# Side-chain replacements in a minibinder against a gene transfer agent family protein

The target was a gene transfer agent family protein from the Rhizobium/Agrobacterium group.

Target sequence: MTAQPFALIDADFADGTYKFGLTWPLATEWERSTDRSLYATLINIMRTGVAALNDTRELVRLGLIGGGMAPTDALRMVRTNVEERPAAENFGLVVKIVDAFFHGKGVPDADGDEPTDG

Starting binder: SRRRALRLLRRVLARVKEGMLKQGMSERSLDDIGYVWIRMFARALHKYGGPDELARMLRRLLEAHPEDDPPTPADLPDVYEEFVRRMRARQ

All structures and changes in binding described here were computed, and none was measured.

## Trial 1: Asp32Asn + Arg39His + Ala42Leu

In binder helix 2, Asp32 formed a salt bridge with target Lys96, and Ala42 rested against target Ala110. Binder Arg39 paired with target Asp99 and hydrogen-bonded to the backbone of the target's Gly104–Gly106 loop. Replacing all three was predicted to weaken binding. Both salt bridges and the loop bonds disappeared, a likely cost that a new contact from His39 to target Val107 did not offset.

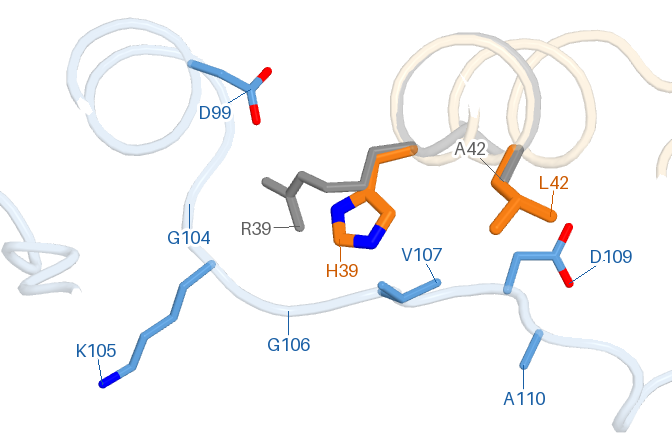
Arg39His and Ala42Leu, with old side chains in gray, new ones in orange, and target residues, including Asp99, Val107 and Ala110, in blue. In every panel, a dashed line is a polar contact in that particular model; a bond that most other predictions lack is treated as absent in the text.

## Trial 2: Val36Met

Binder Val36, in helix 2, sat against target Met46, Val95, Lys96 and Asp99. Methionine there was predicted to weaken binding. It touched the same residues, but binder Ile33 lost contact with target Val95, suggesting that the longer chain crowded its neighbor.

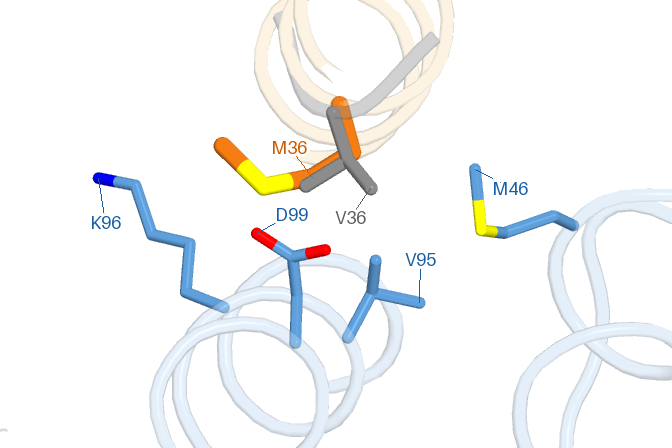
Val36Met beside target Met46, Val95, Lys96 and Asp99.

## Trial 3: Val36Lys

The same valine, next to target Met46 and Val95, became lysine. This replacement was predicted to weaken binding greatly. No reliable bound structure emerged, plausibly because a long, charged side chain suited this largely nonpolar patch poorly.

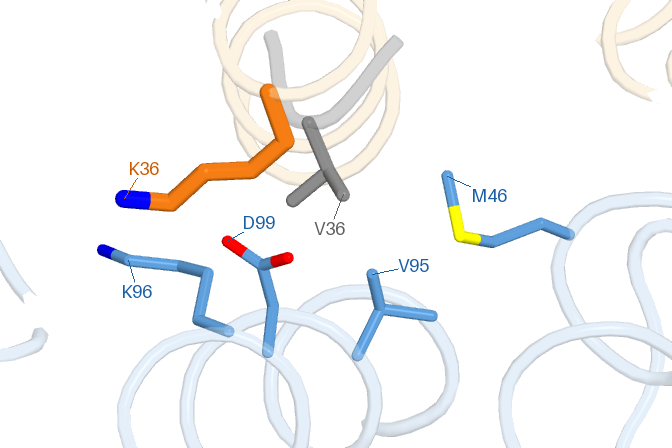
Val36Lys with target Met46, Val95, Lys96 and Asp99.

## Trial 4: Val36Arg + Arg39Tyr

This trial altered both Val36, facing target Met46 and Val95, and Arg39, the partner of target Asp99. A large weakening of binding was predicted, and the binder could not be placed with confidence. Either a buried charge or a lost salt bridge could have been responsible.

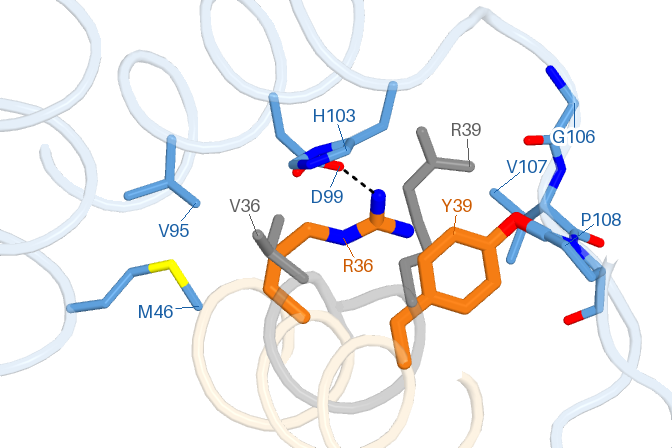
Val36Arg and Arg39Tyr near target Met46, Val95, Asp99 and His103.

## Trial 5: Asp32Tyr + Arg39Ser + Ala74Asp

Binder Asp32 and Arg39 paired with target Lys96 and Asp99, while Ala74, in helix 4, shared a backbone hydrogen bond with target Arg47. The replacements were predicted to weaken binding sharply. The bound arrangement was uncertain, although removing two charged partners offered a plausible cause.

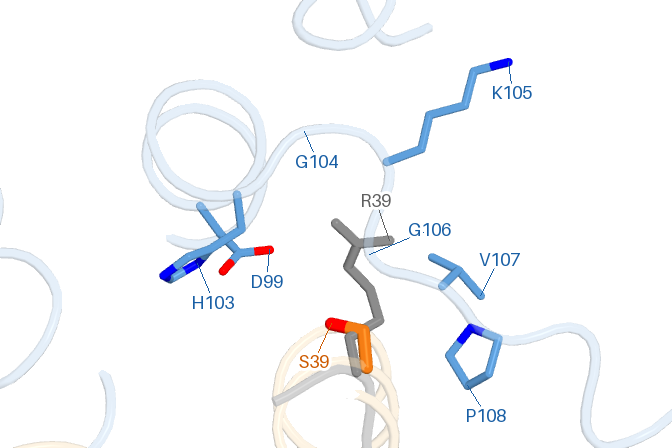
Arg39Ser with target Asp99 and His103 through Pro108.

## Trial 6: Arg39Tyr + Arg43Asn + Glu81Lys

Binder Arg39 and Arg43 both formed salt bridges with target Asp99, as Glu81 in helix 4 did with target Arg47. Binding was predicted to weaken greatly, and no dependable pose was obtained. Depriving Asp99 of its partners and setting a positive charge near Arg47 probably spoiled the charge match. The starting design remained the running best.

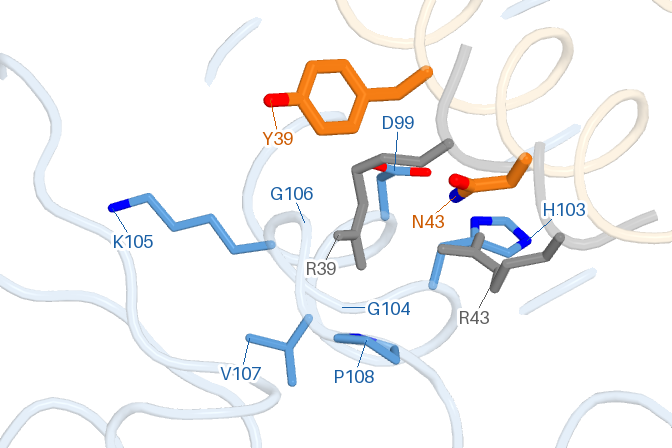
Arg39Tyr and Arg43Asn with target Asp99 and His103 through Pro108.

## Trial 7: His46Arg + Pro73Tyr

Binder His46, in helix 2, had no lasting target contact, and Pro73, in helix 4, only grazed target Met46, Arg47 and Thr48. The pair was predicted to strengthen binding and joined the running best. Arg46 formed a salt bridge with target Asp109, and Tyr73 lay against target Arg47 and Gly49. These gains may have outweighed the loss of the bridges from binder Asp78 and Glu81 to target Arg47, but neither replacement was tested alone.

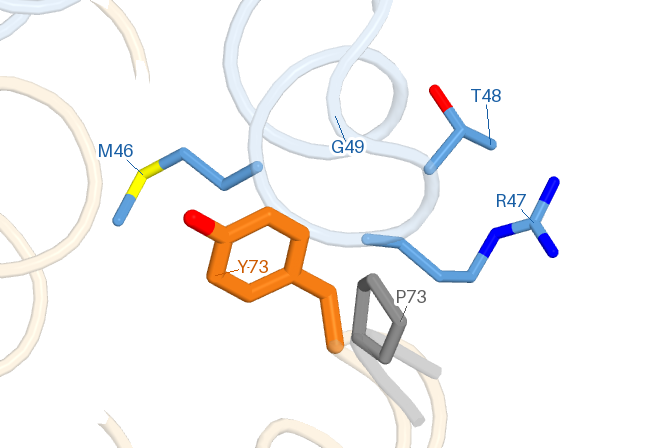
Pro73Tyr beside target Met46 through Gly49.

## Trial 8: Arg10His + Val36Ile + Arg39Asn

In the running best, Arg10 of helix 1 hydrogen-bonded to the backbone of target Ala110. Val36 covered target Met46 and Val95, and Arg39 held target Asp99 and the nearby loop. The three replacements were predicted to weaken binding substantially. His10 made no stable contact, Ile36 kept most of valine's, and Asn39 merely brushed target Gly106 and Val107. Loss of the arginines' polar interactions seemed a likely cause.

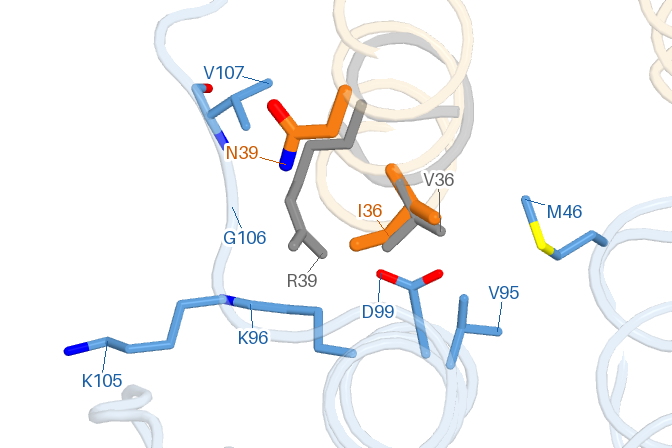
Val36Ile and Arg39Asn near target Met46, Val95, Asp99 and Val107.

## Trial 9: Trp37Tyr

Binder Trp37, in helix 2, leaned on target Met46 and hydrogen-bonded to its backbone. Tyrosine was predicted to strengthen binding and was carried forward. It preserved both interactions, while binder Met40 lost contact with target Met46, so the contacts did not explain the gain.

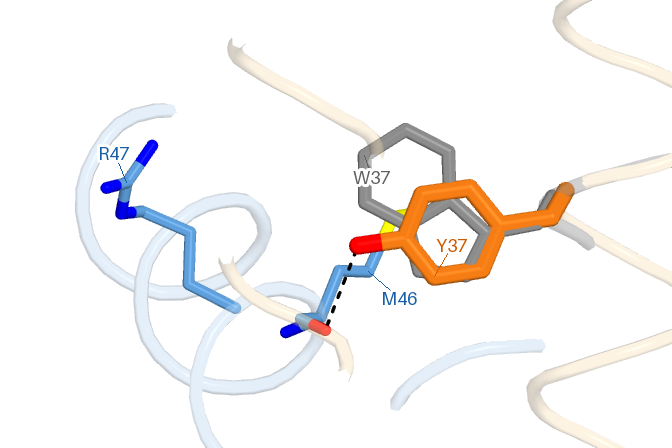
Trp37Tyr next to target Met46 and Arg47.

## Trial 10: Arg28Tyr + Arg43Leu

In helix 2, Arg28 hydrogen-bonded to the backbone of target Glu89, and Arg43 engaged target Asp99 and His103. Replacing both was predicted to weaken binding markedly. Tyr28 found no regular partner, and Leu43 scarcely reached His103. The lost salt bridge and hydrogen bonds probably accounted for the decline.

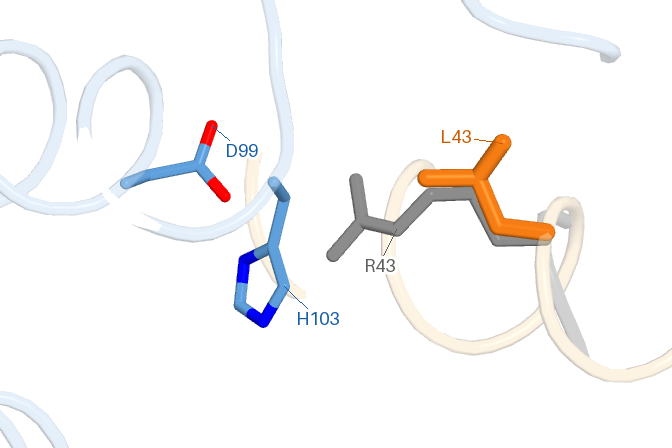
Arg43Leu with target Asp99 and His103.

## Trial 11: Ser29Asp

Binder Ser29, early in helix 2, hydrogen-bonded to the backbone of target Ala88, Glu89, Phe91 and Gly92. With aspartate, binding was predicted to weaken greatly. Of those bonds, only the ones to Phe91 and Gly92 survived. The site likely favored a small hydroxyl, which can donate a hydrogen bond to a backbone carbonyl where a carboxylate cannot.

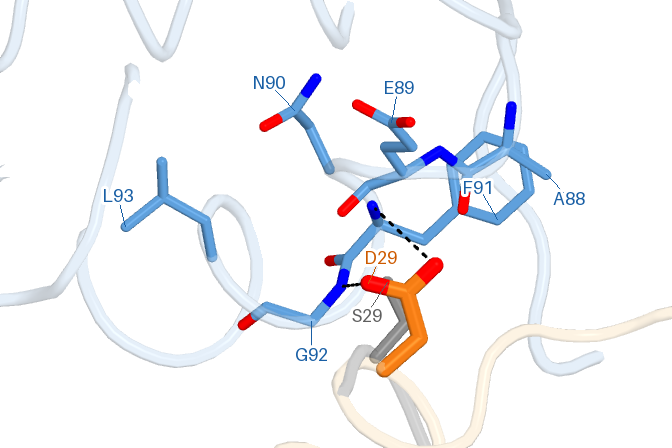
Ser29Asp alongside target Ala88 through Leu93.

## Trial 12: Arg28Asn + Ala74Phe

Binder Arg28 and Ala74 hydrogen-bonded to the backbone of target Glu89 and Arg47, respectively. Their replacement was predicted to weaken binding by a wide margin. Asn28 made no consistent contact, and Phe74 touched Arg47 without the backbone bond. The ring may have blocked close approach, although its effect was not isolated.

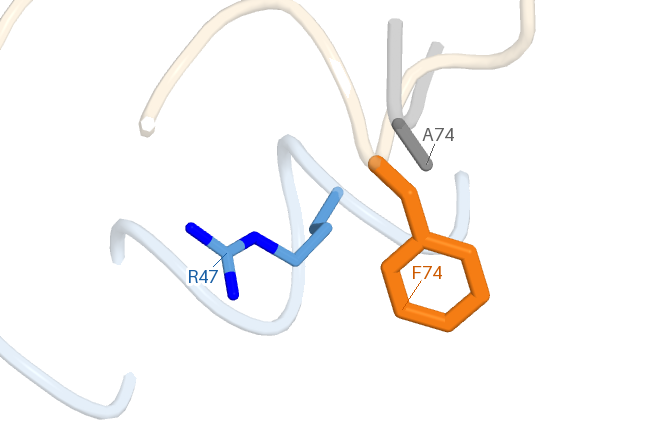
Ala74Phe beside target Arg47.

## Trial 13: Tyr37Trp + Arg46Lys

Binder Tyr37 contacted target Met46, whereas binder Arg46 now only skimmed target Pro108 and Asp109. The combination was predicted to weaken binding. Trp37 retained tyrosine's interactions, and Lys46 settled against target Pro108. The contacts gave no clear reason, but the result agreed with the preference for tyrosine in trial 9.

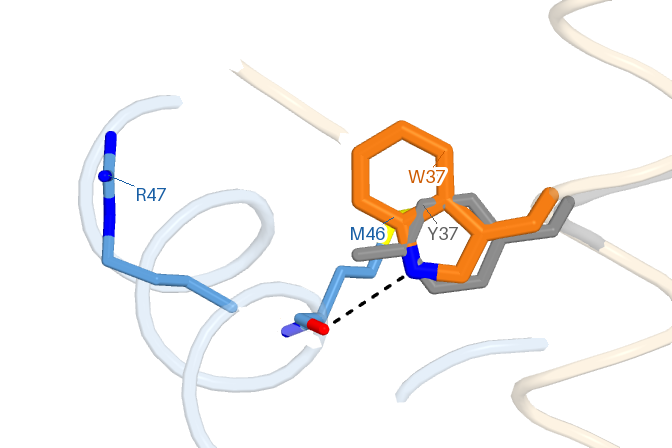
Tyr37Trp with target Met46 and Arg47.

## Trial 14: Arg43His + Asp78Leu

Binder Arg43 engaged target Asp99 and His103, and Asp78, in helix 4, had regained its salt bridge with target Arg47. These replacements were predicted to weaken binding severely. Neither new residue stayed in contact with the target, suggesting that charge pairing mattered at one or both sites.

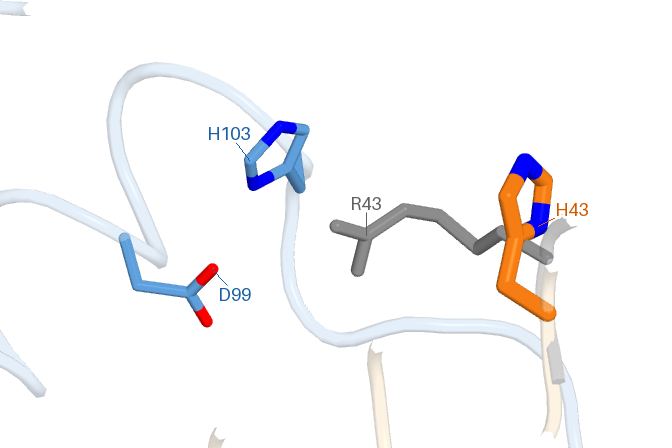
Arg43His near target Asp99 and His103.

## Trial 15: Val16Ile + Ile33Phe + Pro77Phe

Val16, in helix 1, had no persistent target contact. Ile33, in helix 2, touched target Gly49 and Val95, and Pro77, in helix 4, touched target Arg47. Together the replacements were predicted to strengthen binding greatly, giving a new running best.

Phe33 nestled among target Ile45, Met46, Gly49, Phe91, Gly92 and Val95, while Phe77 covered target Ile43, Met46 and Arg47. Binder Glu81 recovered its bridge to Arg47, and Ile16 remained off the interface. Fuller nonpolar packing by the rings was the likely reason, though the three contributions could not be separated.

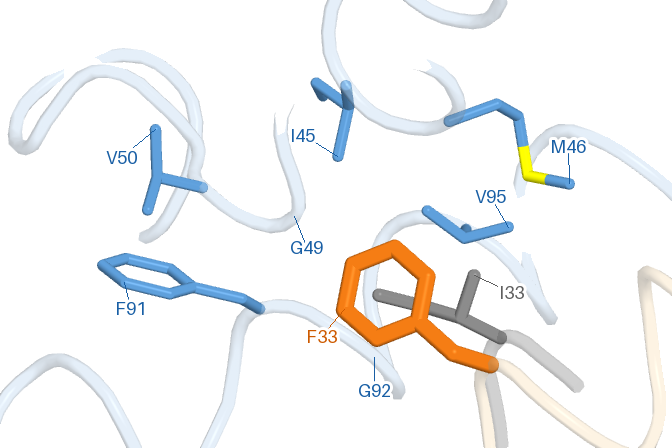
Ile33Phe among target Ile45, Met46, Gly49, Phe91 and Val95.

## Trial 16: Phe33Tyr + Arg46Glu

Binder Phe33 occupied that nonpolar pocket, and Arg46 lightly touched target Pro108. Replacing them was predicted to weaken binding. Tyr33 gained hydrogen bonds to the backbone of target Gly49 and Val50 but lost contact with target Met46, and binder Glu46 had no steady partner. Burial of the hydroxyl or repulsion from the target's acidic tail may have contributed.

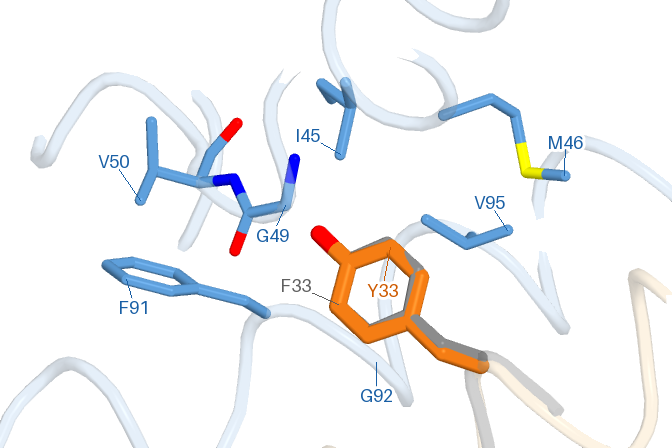
Phe33Tyr among target Met46, Gly49, Val50, Phe91 and Val95.

## The resulting design and what the predictions favored

The best design overall came from trial 15 and carried Val16Ile + Ile33Phe + Trp37Tyr + His46Arg + Pro73Tyr + Pro77Phe. These replacements were predicted to strengthen binding greatly over the start, and the interface was modelled with confidence.

Final binder: SRRRALRLLRRVLARIKEGMLKQGMSERSLDDFGYVYIRMFARALRKYGGPDELARMLRRLLEAHPEDDPPTYADLFDVYEEFVRRMRARQ

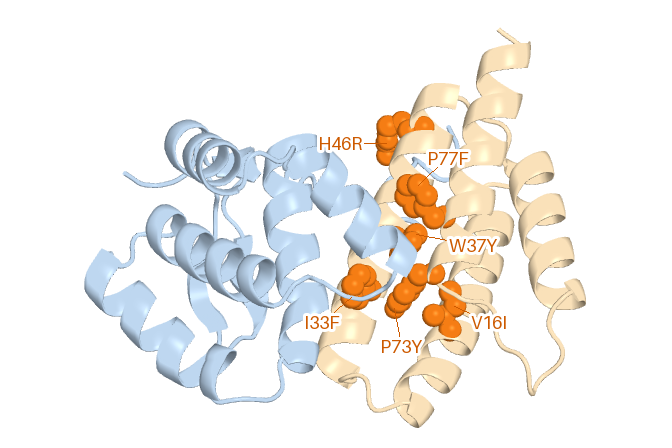
The final complex, with the target in pale blue, the binder in pale orange and side chains that differ from the start as orange spheres.

The predictions favored a binder whose helices 2 and 4 covered the nonpolar surface around target Met46, Phe91 and Val95. Single replacements supported compact valine at binder position 36 and tyrosine over tryptophan at 37. Phenylalanine at 33 and 77, tyrosine at 73 and arginine at 46 were favored only as parts of combinations.

Around that core, the predictions favored keeping the binder's polar anchors: Ser29 against the target backbone, Arg39 and Arg43 at target Asp99, Asp32 at target Lys96, and Asp78, Glu81 and the backbone of small Ala74 at target Arg47. They argued most directly against long or positively charged side chains at 36 and aspartate at 29. Combinations that removed Arg28, Arg39 or Arg43, enlarged Ala74 or added a hydroxyl to Phe33 were also disfavored.